Side-chain requirements of an antibody Fv directed against YdgT

The target was the transcription modulator YdgT from Edwardsiella, represented by a sequence that may cover only one domain of the protein: MNVDEFLHKFRKVNNSDSLEKLFDHLNYSLHDERDIINMYRAADHRRAELVSGGRLFDVGCVPKEIWHYVV

The binder was an antibody Fv, and the series began from this design: VH: QVQLVQSGAEVKKPGASVKVSCKASGYAFIYFDINWMRQAPGQGLEWMGWINTSSGGTTYADKFQGRVTFTLDTSISTAYMELSRLRSDDTAVYYCARSRPYIEAQRLDKWGQGTLVTVSS VL: DVVMTQSPLSLPVTLGQPASISCRSSQSLVTSLGLTKLHWYLQKPGQSPQLLIYLASWPLWGVPDRFSGSGSGTDFTLKISRVEAEDVGVYYCMQVRQLPFTFGQGTKLEIK

Backbone model:
Amino acid sequence: MNVDEFLHKFRKVNNSDSLEKLFDHLNYSLHDERDIINMYRAADHRRAELVSGGRLFDVGCVPKEIWHYVV
Amino acid sequence: QVQLVQSGAEVKKPGASVKVSCKASGYAFIYFDINWMRQAPGQGLEWMGWINTSSGGTTYADKFQGRVTFTLDTSISTAYMELSRLRSDDTAVYYCARSRPYIEAQRLDKWGQGTLVTVSS
Amino acid sequence: DVVMTQSPLSLPVTLGQPASISCRSSQSLVTSLGLTKLHWYLQKPGQSPQLLIYLASWPLWGVPDRFSGSGSGTDFTLKISRVEAEDVGVYYCMQVRQLPFTFGQGTKLEIK
């Protein structure tokens, strides 16, 4: 599963609490290195979208200044 | 925005204790562990341990076992580190940082600004 | 404890030139899932550390493309393809494979 596919899953929830619950579920259920990494990258992307008032960005298109406030 | 804001600098005498606070904002606090590190002047980083923010469970590096205590006040999204029986070689900048609790990843992706603790006679 | 050894400890570079920092662990950092439990941090002068690269080779979102990480098992490398003035500071590797978590001693990158 690639980053976009995981991001689609994370976009079904709209607040940080629900995001982190879904993260926990995926983190403990995934057993493939590639899936785990892509999930982590998608989760970080979605965290940035939620901090931006829920604005959606394409993968890799979150403005650099937003990352300063997220991570 | 995600922030970890630490309490101000402290000056202590040998034998005293110090308690440093780390207030989190802008994220879901109970899903991230709080780790504590220190850095002596001109020296490298040293991991002291972490506290699980959902359970209150603690892990201490053996070097600090018996002298350090991590606590929480989850109602104000705040973690605390208390170091007792201070010595001059405990002089350092103390940092808090968050990580996700799943140990395989334990990346410290946001750090507090640091708290200078000076121990002098 | 897992000992982390960095080299060089001091790294003067010319602006625009590449830089390479080595980190070696006393034990393998790879899990049975193939995850490499090593992270890289930069501490700029007067600042707290910031995460650059996690799990050996994955840059955090927002980290400039000139930073890359590689390595397996016990030998790891952080590379900067073209050093800029903002890259000055001390670089630390950190293992999170075994408790206690441990840092390398740091590599101070300076512009010469």

The modelled site was largely helical. It included an acidic stretch at Asp17, Glu20 and Asp24, a hydrophobic patch at Ile36, Ile37 and Tyr40, the mixed charges of Arg41, Asp44 and Arg47, and the C-terminal segment from Trp67 to Val71. Binder residues are labelled VH or VL throughout, and residues without a chain label belong to the target. Numbering is sequential along each chain and follows no antibody scheme.

All structures and effects on binding were computed rather than measured, and may be mistaken. Each mutant was made from, and compared with, the best design so far, here called the parent sequence.

1. The first mutant combined VH R100G/Y102F with VL W58F. In the parent sequence, VH Arg100 in CDR-H3 formed salt bridges with Glu20 and Asp24, hydrogen-bonded to the Glu20 backbone and lay against Phe23. VH Tyr102 touched Asn27 and Tyr28, while VL Trp58 in CDR-L2 rested on Ile37 and Arg41. Together, the edits were expected to weaken the complex greatly. No reliable pose emerged, so new contacts could not be assigned. Removing a positive side chain from an acidic surface was a plausible cause, although this mutant could not separate the three edits.

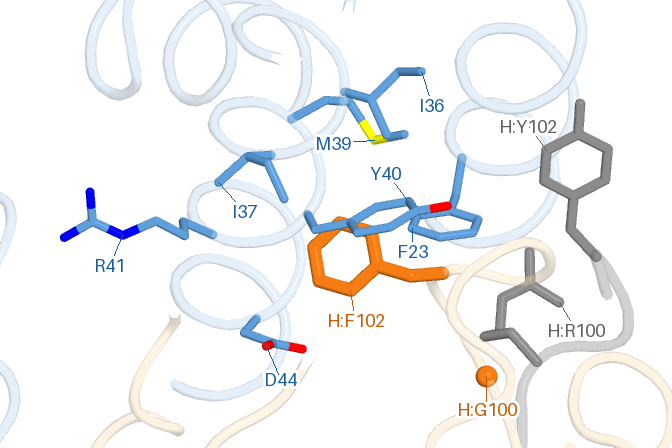
VH R100G/Y102F superimposed on the parent pose near target Phe23, Ile36, Tyr40 and Asp44, with old side chains in gray, new ones in orange and target residues in blue. Throughout, dashed lines are the polar contacts of just the one model drawn; only those that persist from model to model count as bonds in the text.

2. VH Y31I replaced a CDR-H1 tyrosine that hydrogen-bonded to Asp17 and packed against Asp17, Glu20 and Lys21. This mutant was predicted to bind far more weakly than the parent sequence. The isoleucine reached only Glu20. Elsewhere, VH Val2 lost its hold on Tyr69 and Val70 and VH Ala28 left Ser16, although VL Pro59 gained a backbone hydrogen bond to Arg41. A shorter side chain without a hydroxyl was probably unable to span this polar part of the helix.

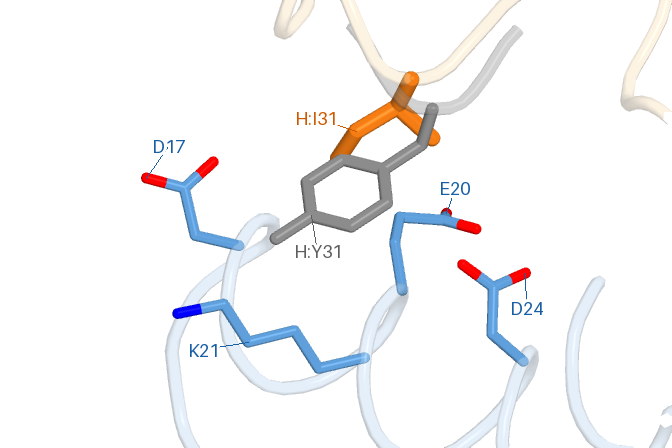
VH Y31I beside target Asp17, Glu20, Lys21 and Asp24.

3. VH R100F/Y102S was paired with VL Y54R. The VH edits removed the arginine that bridged Glu20 and Asp24 and the ring that met Asn27 and Tyr28, whereas the framework residue VL Tyr54 had only grazed Ile37, Tyr40 and Arg41. With these edits installed, the Fv was predicted to be a much inferior binder. It could not be placed on the target with confidence. Phenylalanine cannot form salt bridges, and a new arginine near Arg41 might have been repelled, but neither effect was isolated.

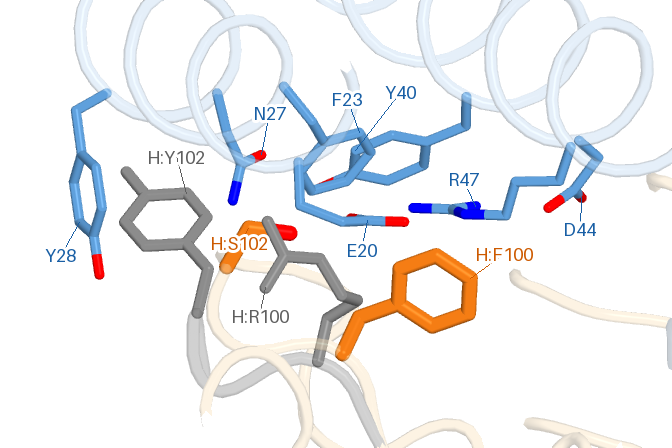
VH R100F/Y102S overlaid on the parent pose, with target Glu20, Phe23, Asn27 and Tyr28.

4. The next mutant carried VH R100I/Y102F and VL L33T. Besides the same two CDR-H3 residues, which faced the helix from Glu20 to Tyr28, it altered a CDR-L1 leucine that leaned on His31. In the predictions, it fell far short of the parent sequence. Its binding geometry was left uncertain. Like mutants 1 and 3, it lacked both VH Arg100 and VH Tyr102, which implicated that part of the loop without distinguishing between the two positions.

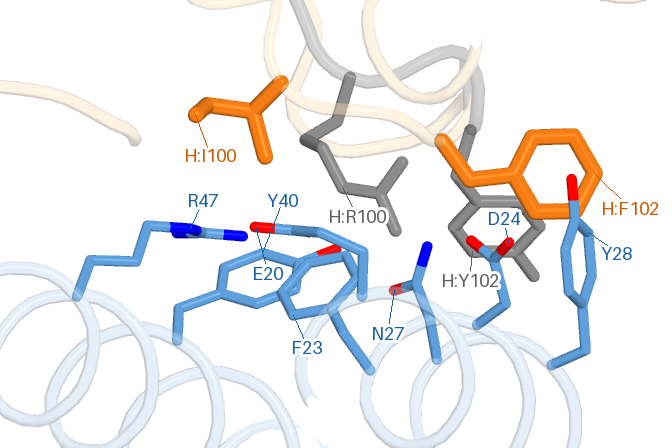
VH R100I/Y102F overlaid on the parent pose, with target Glu20, Phe23, Asp24, Asn27 and Tyr28.

5. VH R107I changed another CDR-H3 arginine, which formed a salt bridge with Asp44 while lying near the like charge of Arg47. Against the target, this mutant was computed to perform far worse than the parent sequence. No dependable pose was obtained, but the edit stood alone, so the effect belonged to this position. Pairing with Asp44 was probably worth more than any relief from repulsion by Arg47.

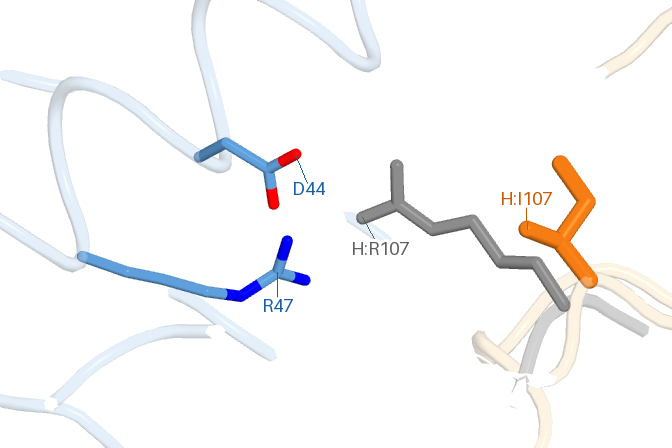
VH R107I with target Asp44 and Arg47.

6. VH R100Y was combined with VL G34A/Y54F. VH Arg100 engaged Glu20, Phe23 and Asp24, whereas VL Gly34 in CDR-L1 only brushed Glu33, and VL Tyr54 made marginal contact with Ile37, Tyr40 and Arg41. The combination was expected to weaken the complex severely. The modelling did not settle on a trustworthy arrangement. The VL edits may have contributed, but every mutant with an uncharged residue at VH position 100 had now fared very poorly, suggesting that neither aliphatic nor aromatic bulk could stand in for the charge.

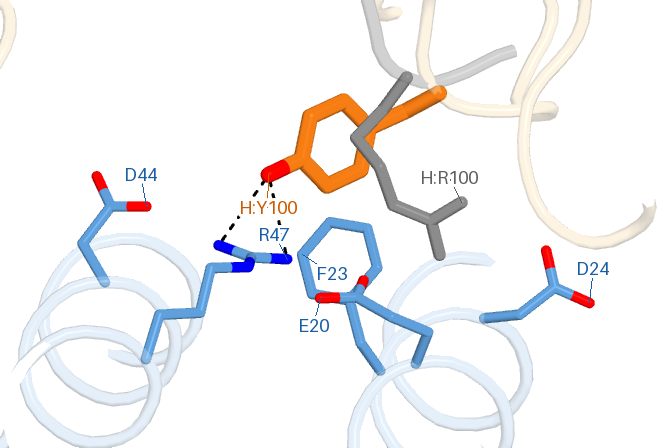
VH R100Y among target Glu20, Phe23, Asp24, Asp44 and Arg47.

7. VL W61Y altered a CDR-L2 tryptophan that hydrogen-bonded to the Arg41 backbone and nestled among Arg41, Asp44, Val59, Gly60 and Trp67. This mutant was predicted to bind more weakly than the parent sequence. The tyrosine made a hydrogen bond to Arg41 and still packed against Arg41, Asp44 and Trp67, but it no longer reached Val59 or Gly60. The larger indole ring was apparently better suited to bridging the helix and the neighbouring loop.

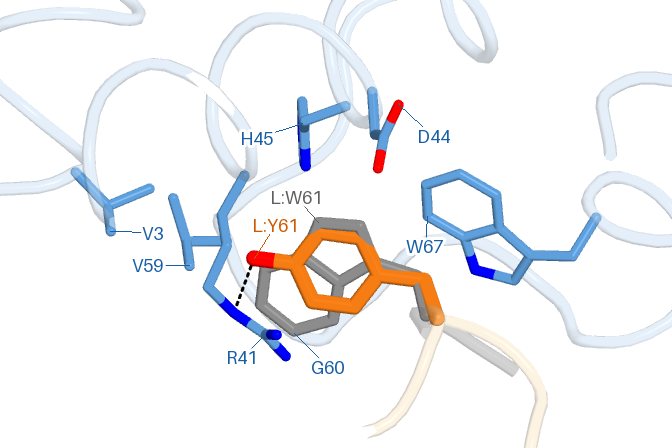
VL W61Y with target Arg41, Asp44, Val59, Gly60 and Trp67.

8. VH R100K placed lysine where arginine had paired with Glu20 and Asp24, bonded to the Glu20 backbone and touched Phe23. With this edit installed, the Fv was predicted to be a roughly equivalent binder, and the parent sequence was retained. Lysine preserved the salt bridges and the Phe23 contact, although the backbone hydrogen bond disappeared and VH Tyr102 lost contact with Asn27. Set beside the glycine, phenylalanine, isoleucine and tyrosine mutants, all of which carried other edits, this suggested that positive charge mattered more here than the particular geometry of arginine.

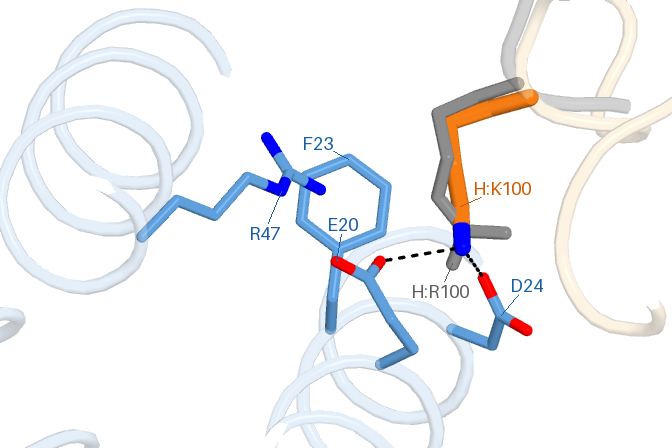
VH R100K beside target Glu20, Phe23, Asp24 and Arg47.

9. VL L55N replaced a CDR-L2 leucine that sat against Ile37 and Tyr40. The mutant was computed to underperform the parent sequence by a wide margin. There was no reliable pose from which to read its contacts. Asparagine is close to leucine in size, so polarity was the likelier explanation: an amide pressed against a hydrophobic patch gives up its hydrogen bonds to water and receives little in return.

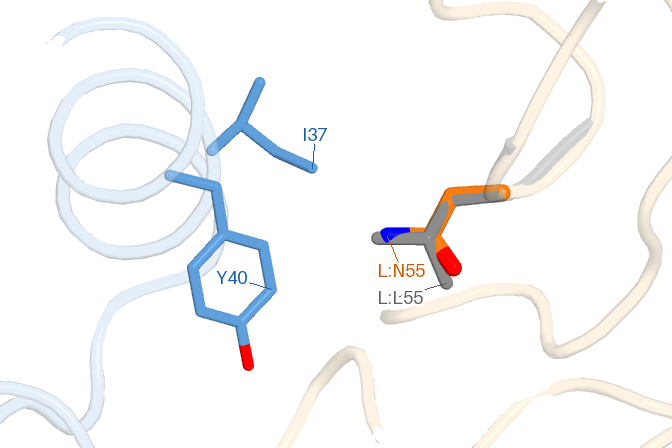
VL L55N superimposed on the parent pose, next to target Ile37 and Tyr40.

10. VH Y102F, now made alone, removed the hydroxyl from the ring that touched Asn27 and Tyr28. Its predicted performance was about on par with the parent sequence, and the edit was not carried forward. The phenylalanine had no consistent contact with the target, while VH Glu104 came to rest on Tyr40. The contacts of the tyrosine thus seemed dispensable or replaceable, and this edit by itself was unlikely to explain mutants 1 and 4.

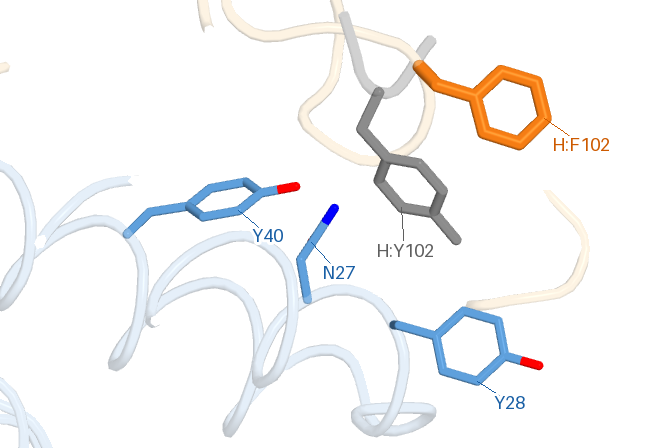
VH Y102F with target Asn27, Tyr28 and Tyr40.

11. VL W58V put a small branched side chain in place of the CDR-L2 tryptophan lying on Ile37 and Arg41. The edit was expected to strengthen the complex, and this mutant became the parent sequence. Valine touched the same target residues, and the only other change was that VL Leu55 lost contact with Ile37. The contacts therefore did not explain the gain, though a compact side chain may have been easier to accommodate.

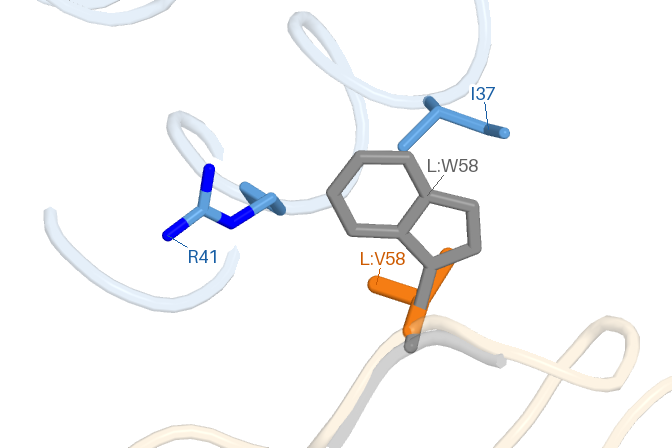
VL W58V against target Ile37 and Arg41.

12. VL L33T, made on the parent sequence now carrying VL W58V, changed the CDR-L1 leucine next to His31. This mutant was predicted to bind about as strongly as its parent and was not adopted. Threonine maintained the His31 contact, suggesting that the position tolerated a smaller, more polar residue. Since VL L33T and VH Y102F had each made little difference alone, VH R100I became the most likely cause of the decline in mutant 4, although an effect of the combination could not be excluded.

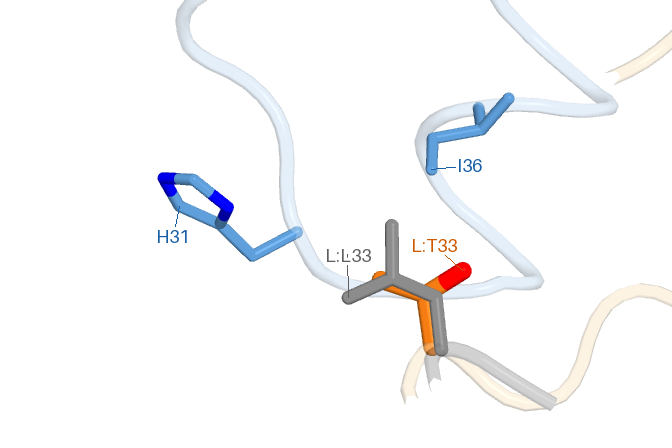
VL L33T near target His31 and Ile36.

13. VH I30K/F32Y/E104K altered both CDR-H1 and CDR-H3. In the parent sequence, VH Phe32 packed against Glu20, while neither VH Ile30 nor VH Glu104 had a persistent partner on the target. With these edits installed, the Fv was predicted to be a superior binder, and all three were carried forward. VH Lys30 formed a salt bridge with Asp17, and VH Tyr32 only skimmed Glu20 and Arg47. VH Lys104 hydrogen-bonded to the backbones of Asn27 and Leu30 and lay along Asn27 and Ile36, while the backbone hydrogen bond between VH Val2 and Tyr69 was lost. Added positive charge plausibly suited this acidic side of the target, but no single edit could be credited.

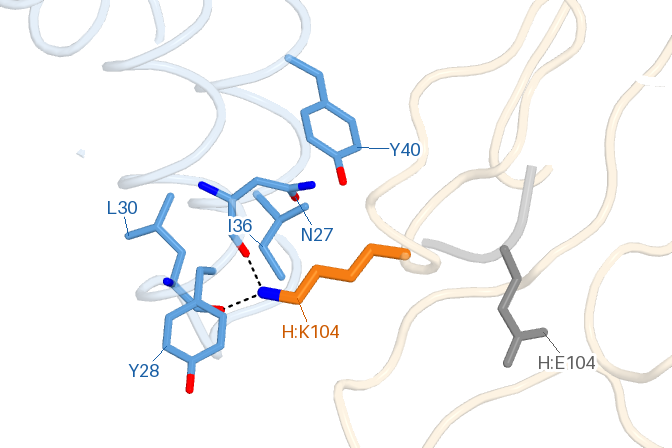
VH E104K, with the earlier binder overlaid on the new pose, near target Asn27, Tyr28, Leu30, Ile36 and Tyr40.

14. VH D109S replaced a CDR-H3 aspartate that touched Val71 in the parent sequence and had lain close to the like-charged Asp44 in the starting design. The mutant was computed to underperform the parent sequence, so the aspartate stayed. Serine hardly reached Val71, and VL Tyr54 lost its packing against Tyr40, although VH Val2 gained contact with Tyr69. Removing negative charge was evidently no general route to improvement. The aspartate may have helped to shape the base of the loop as well as touching the target.

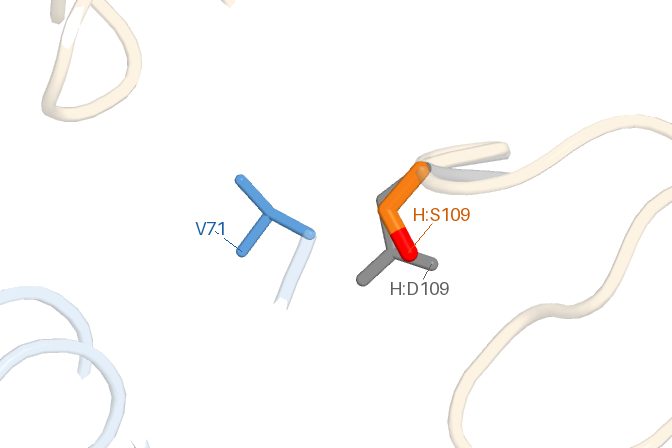
VH D109S beside target Val71.

15. VH I103S changed a CDR-H3 isoleucine that made no lasting contact with the target. This mutant was predicted to perform better than the parent sequence, and the edit was kept. The serine itself only brushed Asn27 and Tyr40, but VH Tyr102 gained contact with Tyr28, as did VL Leu35 with Ile37. In exchange, VH Tyr31 stopped packing against Asp17, VH Lys104 lost its hydrogen bond to Leu30, and VH Lys110 parted from Val71. These mixed changes gave no clear explanation, although a small polar residue may have let the loop settle more favorably.

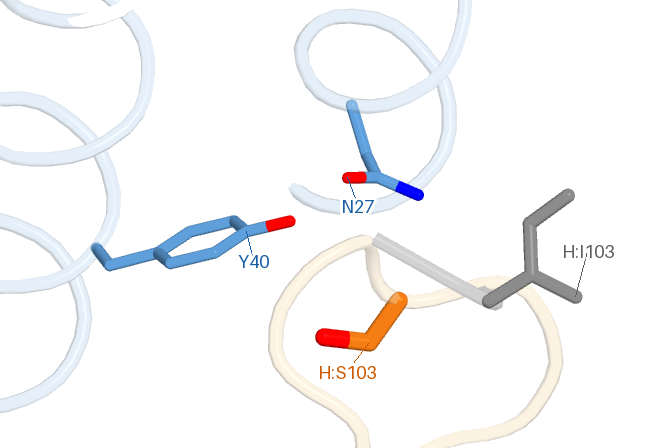
VH I103S with target Asn27 and Tyr40.

The best design overall was mutant 15, which carried VH I30K/F32Y/I103S/E104K and VL W58V. It was predicted to bind far better than the starting design, and its interface was modelled with confidence. Its sequence was: VH: QVQLVQSGAEVKKPGASVKVSCKASGYAFKYYDINWMRQAPGQGLEWMGWINTSSGGTTYADKFQGRVTFTLDTSISTAYMELSRLRSDDTAVYYCARSRPYSKAQRLDKWGQGTLVTVSS VL: DVVMTQSPLSLPVTLGQPASISCRSSQSLVTSLGLTKLHWYLQKPGQSPQLLIYLASVPLWGVPDRFSGSGSGTDFTLKISRVEAEDVGVYYCMQVRQLPFTFGQGTKLEIK

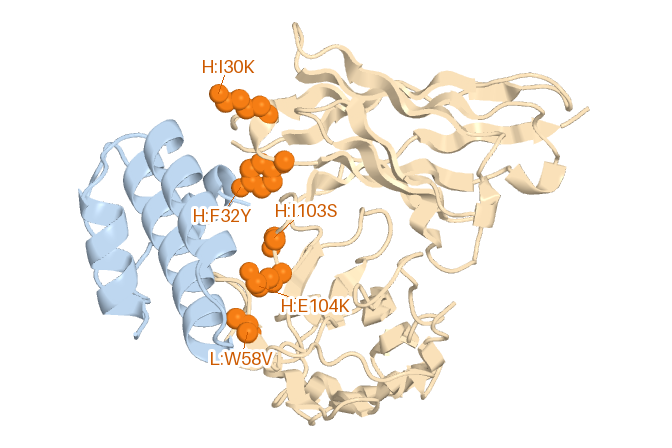
The whole final complex, with the target in pale blue, the binder in pale orange and side chains that differ from the start as orange spheres.

Taken together, the predictions favored a binder that met the acidic residues of YdgT with positive charges and hydrogen-bond donors. This meant arginine or lysine at VH position 100 for Glu20 and Asp24, VH Arg107 for Asp44, and VH Tyr31 for Asp17. VH Lys30 and VH Lys104 extended the polar contacts, though they were supported only as a set with VH Tyr32. Within CDR-H3, serine was preferred to isoleucine at VH position 103, and aspartate to serine at VH position 109.

On VL, the predictions favored hydrophobic side chains of matched size: VL Leu55 against Tyr40, the compact VL Val58 against Ile37 and Arg41, and the large VL Trp61 reaching from Arg41 to Val59 and Gly60. Threonine at VL position 33 and phenylalanine at VH position 102 were tolerated without benefit. The changes to avoid, on this computed evidence, were loss of the positive charge at VH position 107 and probably at VH position 100, isoleucine in place of VH Tyr31, a polar amide in place of VL Leu55, and a smaller ring in place of VL Trp61.